A glycine forms the very tip of the target, a molybdopterin synthase sulfur carrier subunit from Planctomycetota. An antibody Fv is modelled against this tail and the neighboring surface. All structures and binding outcomes here come from computation; none was measured.

Target sequence: MTVLLFARARDLLGIDRLEIDEAATVGDLRRRLTQLYPKLAGLAAVSAFAVNNEFASDTTPIPANAEVALLPPVSGG

Starting Fv: VH: DVQLQESGPSLVKPSQTLSLTCSVTGDSITDDGWSWIRKFPGNRLEYMGFVFSDRLSLYNPSLKSRISITRDTSKNQYYLDLNSVTTEDTATYYCANYGLEYWGQGTLVTVSA VL: DIVLTQSPATLSVTPGNSVSLSCRASQSIGNRLHWYQQKSHESPRLLIKYASTRLSGIPSRFSGSGSGTDFTLSINSVETEDFGMYFCQQGGDGRITFGGGTKLEIK

Predicted structure:
């Protein structure tokens, strides 16, 4: 799946998207991101996610072909 | 370096669409997400929503049926459209970046018959 | 939605004295609370992010503390330029909300 990166997340990694293997839920994706990208771990722990333009919780399933975005907390950087 | 400026009508009639433009200078709008916030009489602030690059827009659920936030990267602008306004939509409207660190000066929009 | 309750609504102070402004969240938000100042006829200005991190250019007399549900903005030795509105803001679950504000005015 593709995870879109914006704002502080993009700045930390210097890229605007990640290709991640399939994850069943947003919580699974959060754990995978923390493991695969240590620079992102602190931010991923406190960020929200959107799945197909809807705010998601960690229990939200990620459907096939979903667009997923990591949403850093709303506060300037 | 980043500067934001709201523009649009100051008076809108009930049931019409309120349309505002935010012009961004000092950086490309592709480098951040972009928000609209409003302040009602009595100093209450309401976050309206934001747009990211490409096609991700997220809105305050209380406005979801009537709001659209879009952008035009070729003009370095983003837009607010709020449909079916009432007098309760009278407020000062601000554009700001996603992190709410850079704000426009605000524009007062009055909804009145 | 997470409700932020600011108190007091108005705080009258003589320049040189110190004050504390309160923001209480209806549920725990960790440290994801941010403070803004808005003077008359100006846009909001971000002062403190993540409860206690002061932005560059913000005077050291401003400080923030707290976590969970109870947060405080402190201003040591208030100056005449500090009078205005102060708002807290959160967005930890993606739904951004602001407190009702505290007006800091000269006594």
């Amino acid at each position: 799946m593709t995870v879109l990166l914006f704002a502080r997340a993009r700045d930390l990694l210097g890229i605007d998207r990640l290709e991640i293997d399939e994850a069943a839920t947003v919580g699974d994706l959060r754990r995978r991101l923390t493991q695969l990208y240590p620079k992102l771990a602190g931010l991923a722990a406190v960020s929200a996610f959107a799945v197909n333009n809807e705010f998601a919780s960690d229990t939200t399933p990620i459907p096939a072909n979903a667009e997923v975005a990591l949403l850093p907390p709303v506060s300037g950087g | 370096d980043v500067q934001l400026q709201e523009s649009g009508p100051s008076l809108v009639k009930p049931s019409q669409t309120l349309s505002l433009t935010c012009s961004v200078t000092g950086d490309s709008i592709t480098d951040d997400g972009w928000s609209w916030i409003r302040k009602f009489p009595g100093n209450r602030l309401e976050y309206m929503g934001f747009v990211f690059s490409d096609r991700l827009s997220l809105y305050n659920p209380s406005l979801k049926s009537r709001i659209s936030i879009t952008r035009d990267t070729s003009k370095n602008q983003y837009y607010l459209d709020l449909n079916s306004v009432t007098t309760e939509d009278t407020a000062t409207y601000y554009c700001a970046n996603y992190g709410l660190e850079y704000w426009g000066q605000g524009t007062l929009v009055t909804v009145s018959a | 939605d997470i409700v932020l309750t600011q108190s007091p609504a108005t705080l009258s102070v003589t320049p040189g004295n110190s004050v504390s402004l309160s923001c209480r969240a209806s549920q725990s938000i960790g440290n994801r609370l941010h403070w803004y100042q808005q003077k008359s006829h100006e846009s909001p200005r971000l002062l403190i992010k993540y409860a206690s991190t002061r932005l560059s250019g913000i005077p050291s007399r401003f400080s923030g503390s707290g976590s969970g549900t109870d947060f405080t903005l402190s201003i040591n030795s208030v100056e005449t330029e500090d009078f205005g509105m102060y708002f807290c803001q959160q967005g930890g679950d993606g739904r951004i909300t602001f407190g009702g504000g505290t007006k800091l005015e000269i006594k």

Numbering runs sequentially along each chain, not by an antibody scheme. Each design is built from and compared with the incumbent, the best so far.

What do heavy-chain Thr30→Gly and light-chain Tyr50→Trp do?

Result: They are predicted to be tolerated, but bring no gain and are not kept. The backbone hydrogen bond from heavy-chain position 30 to target Arg10 disappears, while heavy-chain Asp31 gains a salt bridge there, perhaps compensating. Tryptophan rests on target Pro73 as tyrosine did.

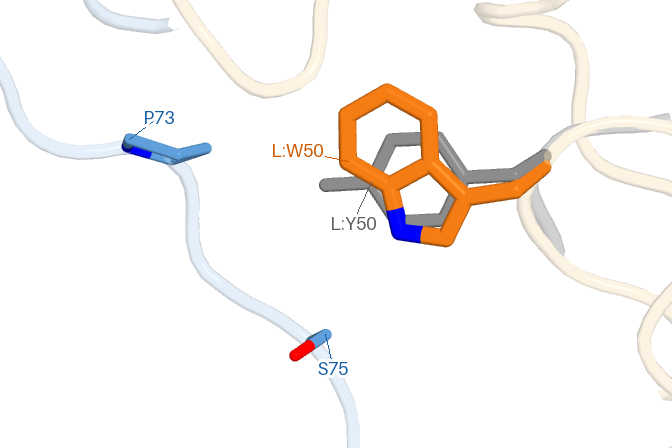
Light-chain Tyr50→Trp near target Pro73 and Ser75, with the old binder overlaid on the new pose, the old side chain gray, the new orange and target residues blue. Here and below, any dashes link polar atoms that lie close in one sampled model; the text counts only contacts that most of the models share.

How do heavy-chain Phe50→Gly and Phe52→Glu, in CDR-H2, fare?

Result: The pair is predicted to be severely damaging, and no reliable pose emerges. Both rings lay against target Leu71, and heavy-chain Phe52 also met target Phe6. Replacing them with a gap and a charge probably strips this hydrophobic patch of its cover.

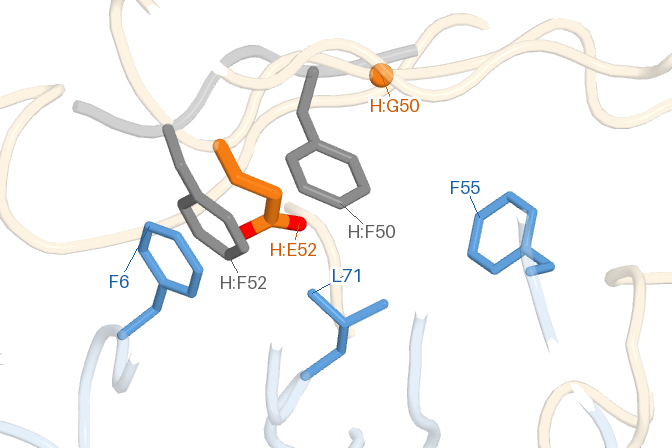
Heavy-chain Phe50→Gly and Phe52→Glu with target Phe6, Phe55 and Leu71.

What follows from heavy-chain Leu58→Ile with light-chain Gly92→Val?

Result: The effect is computed to be neutral, so the incumbent stays. Leucine spanned target Ala50, Asn53, Glu54, Phe55 and Leu71. Isoleucine keeps only target Asn53 and Phe55, but its similar size and hydrophobicity apparently suffice. Light-chain position 92 makes no lasting contact either way.

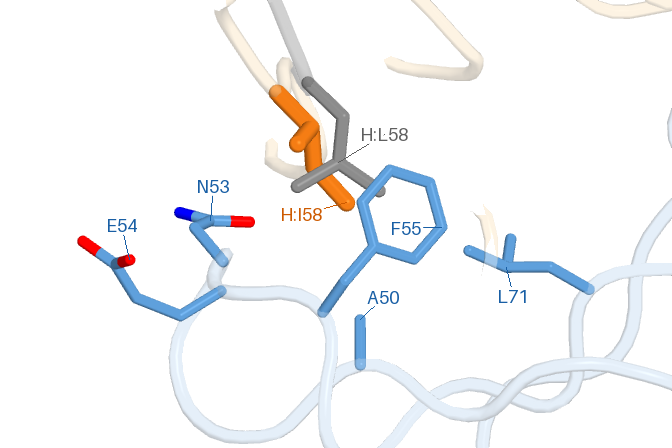
Heavy-chain Leu58→Ile with target Ala50, Asn53, Glu54, Phe55 and Leu71.

What about heavy-chain Thr30→Tyr and Glu101→His?

Result: These changes are predicted to be tolerated, without displacing the incumbent. Tyrosine merely grazes target Arg10, and histidine loses glutamate's hydrogen bond to the backbone of target Gly77. Both original bonds therefore seem dispensable.

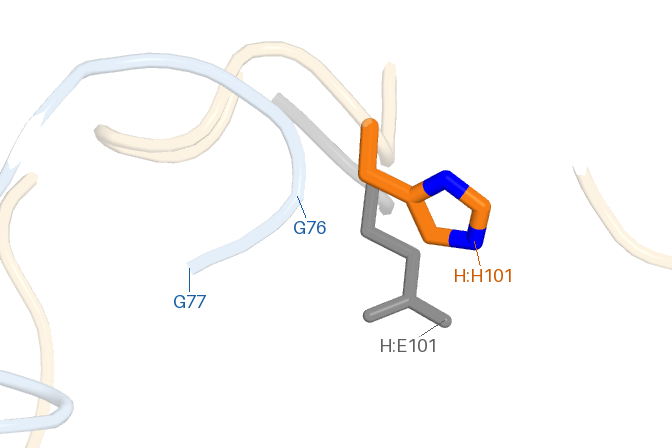
Heavy-chain Glu101→His beside target Gly76 and Gly77.

How does the design with heavy-chain Leu58→Asn and Tyr98→Ser compare?

Result: It is computed to be highly unfavorable, with no dependable pose. The tyrosine, in CDR-H3, covered target Pro72 and Val74 and hydrogen-bonded to that proline's backbone. Small polar replacements probably remove nonpolar packing both there and around target Phe55, though either loss could dominate.

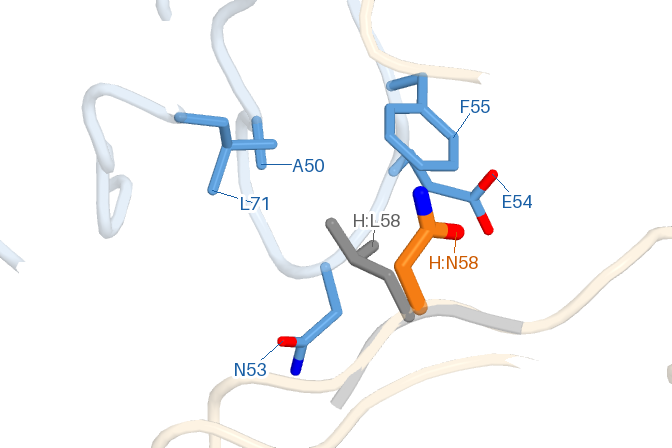
Heavy-chain Leu58→Asn, overlaid on the earlier pose, with target Ala50, Asn53, Glu54, Phe55 and Leu71.

What happens with heavy-chain Leu58→Tyr and light-chain His34→Leu?

Result: Together they are predicted to be damaging, and the pose is uncertain. Tyrosine may be too bulky for leucine's place by target Phe55. Alternatively, the cost may lie with the lost histidine, which touched target Ser75 and made a hydrogen bond to the backbone of target Val74 that leucine's side chain cannot supply.

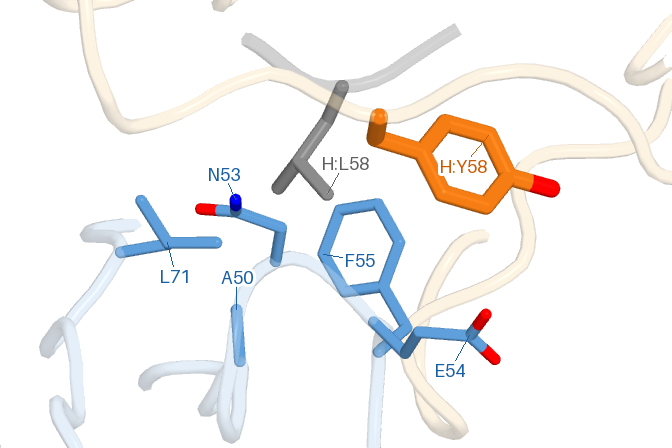
Heavy-chain Leu58→Tyr with target Ala50, Asn53, Glu54, Phe55 and Leu71.

Where do heavy-chain Tyr98→Phe and light-chain Asp93→Val lead?

Result: The design is computed to be about level with the incumbent, which remains. Phenylalanine gives up the hydrogen bond but lies against target Leu71 and Pro72, suggesting that the ring matters more than the hydroxyl. Valine meets target Ser57, where aspartate brushed target Ala48 and Phe55. The pose also moves, complicating the comparison.

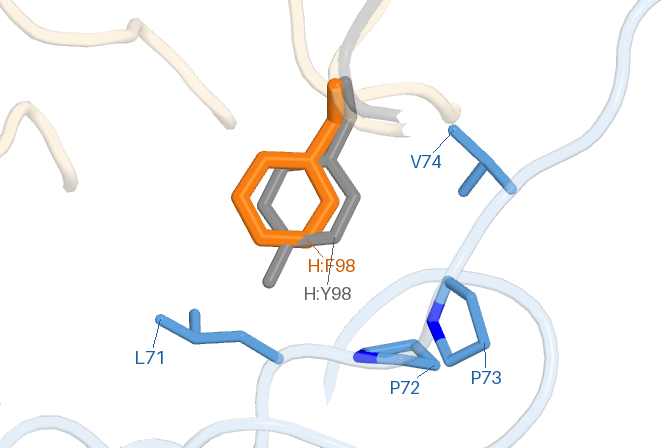
Heavy-chain Tyr98→Phe with target Leu71 through Val74, the old binder overlaid on the new pose.

What is the effect of heavy-chain Leu56→Val and Leu58→Ser?

Result: A strongly damaging effect is predicted, leaving no trustworthy pose. Heavy-chain Leu56 reached target Asn53 and Ala69, next to the patch under heavy-chain Leu58. Shortening both side chains plausibly leaves that surface poorly filled.

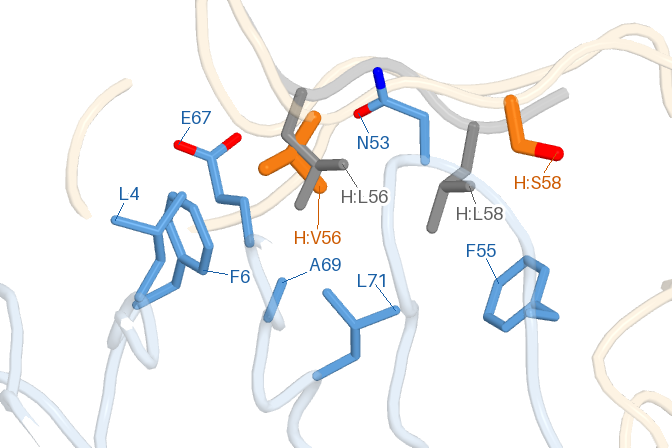
Heavy-chain Leu56→Val and Leu58→Ser with target residues including Asn53, Phe55, Ala69 and Leu71.

How do heavy-chain Ser53→Phe and light-chain Gly92→Val fare?

Result: They are predicted to be highly advantageous, and both enter the incumbent. Serine only skimmed target Phe6, whereas phenylalanine settles against hydrophobic target Leu4. Heavy-chain Asp31 gains a backbone hydrogen bond with target Ala7 and a salt bridge with target Arg10, although heavy-chain Arg55 loses its bridge to target Glu67. Valine just brushes target Ala48, so the ring is the likelier contributor, but it is never tested alone.

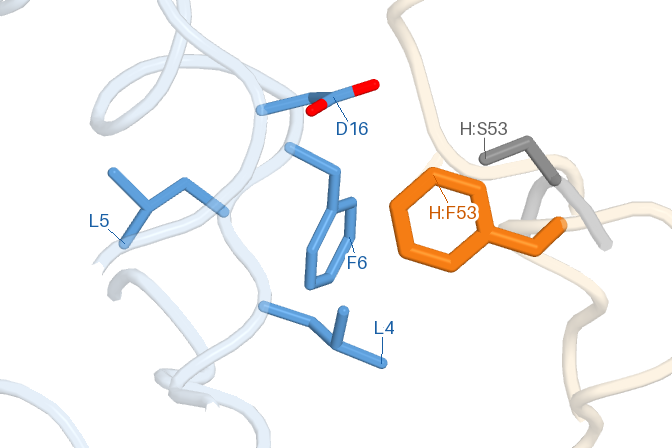
Heavy-chain Ser53→Phe with target Leu4, Leu5, Phe6 and Asp16.

What do heavy-chain Phe53→Glu and light-chain Arg95→Lys do?

Result: The pair is computed to be favorable and is carried forward. Glutamate trades packing on target Leu4 for a salt bridge with target Arg10, which heavy-chain Asp31 relinquishes. Heavy-chain Phe52 gains target Pro72, and heavy-chain Arg55 reaches target Phe6 and the backbone of target Leu5, so a better-seated CDR-H2 may contribute. Lysine lies against target Phe55 as arginine did.

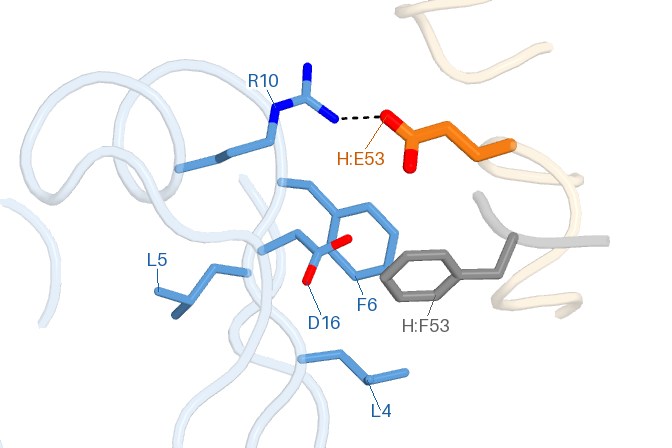
Heavy-chain Phe53→Glu with target Leu4, Leu5, Phe6, Arg10 and Asp16.

What comes of heavy-chain Gly99→Tyr with light-chain Ile96→Val?

Result: This design is predicted to be advantageous and becomes the incumbent. Glycine scarcely met target Val74 and Ser75, while tyrosine rests on target Pro72, and aromatic rings often pair well with proline. Valine preserves isoleucine's contact with target Val74. The added packing may explain the gain, though the changes are not separated.

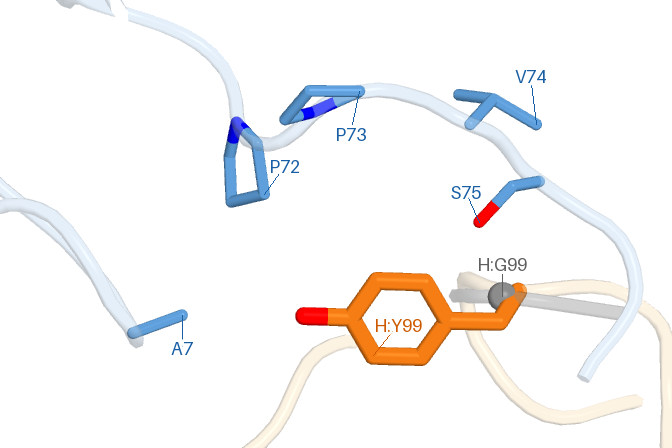
Heavy-chain Gly99→Tyr with target Ala7 and Pro72 through Ser75.

What about heavy-chain Glu53→Asp and Glu101→Thr?

Result: They are computed to be unfavorable. Aspartate still touches target Phe6 but loses the salt bridge to target Arg10, presumably because it is shorter. Threonine meets target Gly76, replacing a marginal contact with target Gly77. The missing bridge seems the likelier cost.

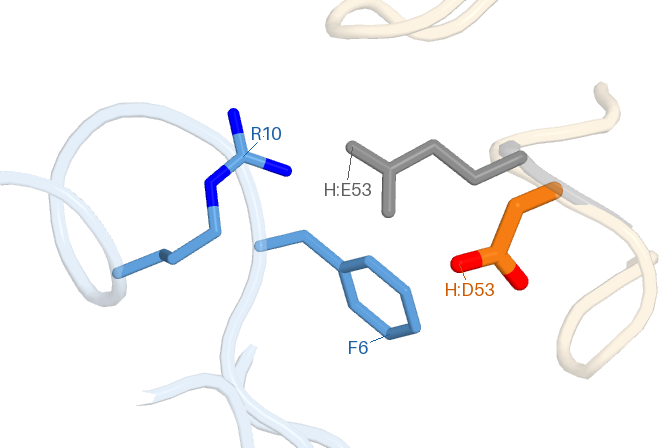
Heavy-chain Glu53→Asp with target Phe6 and Arg10.

How do heavy-chain Tyr99→Pro and light-chain Lys95→Arg compare with the incumbent?

Result: The combination is predicted to be very damaging. Proline contacts target Ser75, including through backbone hydrogen bonding, but tyrosine's packing on target Pro72 is gone, and light-chain Tyr50 leaves target Ser75. Arginine keeps the contact with target Phe55, so suspicion falls mainly on the lost aromatic ring or proline's rigidity.

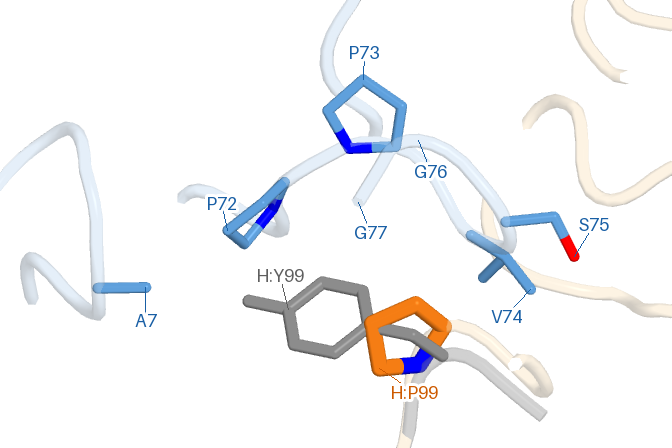
Heavy-chain Tyr99→Pro with target Ala7 and Pro72 through Gly77.

What follows from heavy-chain Glu53→Ser and Tyr99→Asp?

Result: The outcome is computed to be strongly unfavorable. Serine loses target Arg10 and Phe6 and only grazes target Leu4. Aspartate hydrogen-bonds to the backbone at target Ser75 and Gly76, but both it and heavy-chain Phe52 lack the earlier packing on target Pro72. Bonds to the tail apparently cannot repay these losses.

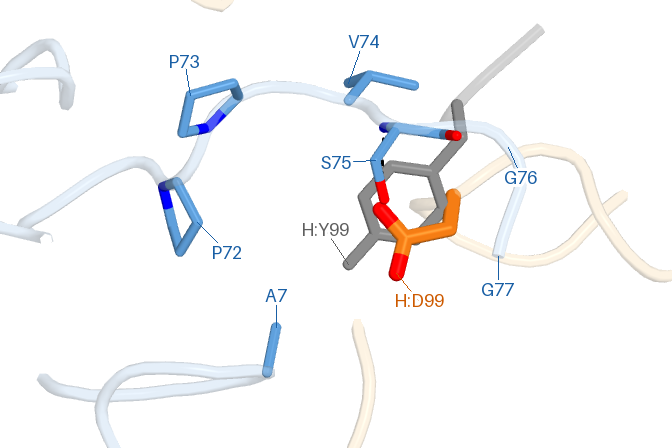
Heavy-chain Tyr99→Asp with target Ala7 and Pro72 through Gly77.

What happens with heavy-chain Leu56→Ile and light-chain Val96→Glu?

Result: These changes are predicted to be severely damaging. Isoleucine keeps target Phe6 but exchanges target Ala69 for Leu4, while heavy-chain Phe52 loses target Pro72 and heavy-chain Arg55 loses target Leu5 and Phe6. Glutamate still meets target Val74, placing a charge against a nonpolar side chain. Either the rearranged loop or that mismatch could be responsible.

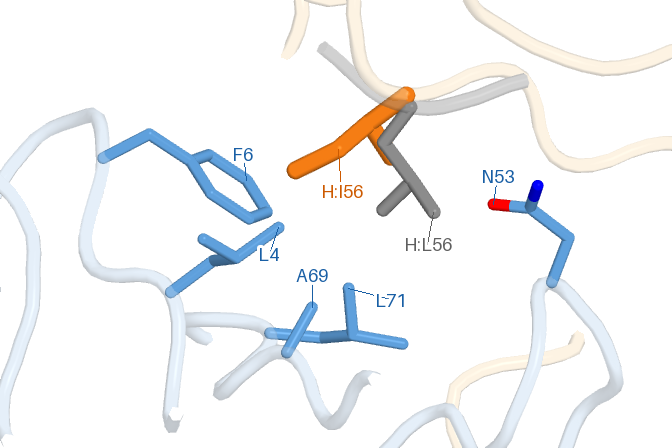
Heavy-chain Leu56→Ile with target Leu4, Phe6, Asn53, Ala69 and Leu71.

The best design overall carries heavy-chain Ser53→Glu and Gly99→Tyr with light-chain Gly92→Val, Arg95→Lys and Ile96→Val. It is predicted to be highly advantageous over the start, with a confidently modelled interface.

Final Fv: VH: DVQLQESGPSLVKPSQTLSLTCSVTGDSITDDGWSWIRKFPGNRLEYMGFVFEDRLSLYNPSLKSRISITRDTSKNQYYLDLNSVTTEDTATYYCANYYLEYWGQGTLVTVSA VL: DIVLTQSPATLSVTPGNSVSLSCRASQSIGNRLHWYQQKSHESPRLLIKYASTRLSGIPSRFSGSGSGTDFTLSINSVETEDFGMYFCQQGVDGKVTFGGGTKLEIK

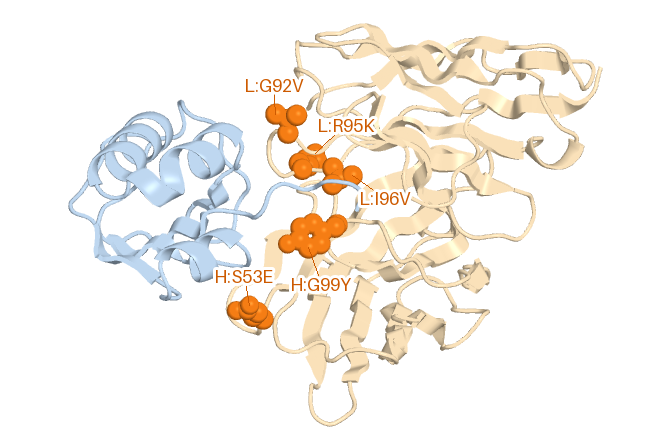
The whole final complex, target pale blue and binder pale orange, with side chains that differ from the start as orange spheres.

The predictions favor nonpolar cover for this target: aromatic rings at heavy-chain positions 52, 98 and 99 around target Phe6, Pro72 and Val74, leucine at heavy-chain 56 by target Ala69, leucine or isoleucine at heavy-chain 58 by target Phe55, and a small hydrophobic residue at light-chain 96 against target Val74. At heavy-chain 53 they favor reach, with glutamate bridging to target Arg10 and phenylalanine on target Leu4 as the runner-up. Heavy-chain 30 and 101 appear more permissive.

Because the changes come in pairs, individual roles remain inferences. The predictions nonetheless argue against shrinking the hydrophobic contacts, shortening heavy-chain Glu53, putting charge against target Val74, or trading packing on target Pro72 for hydrogen bonds to the tail.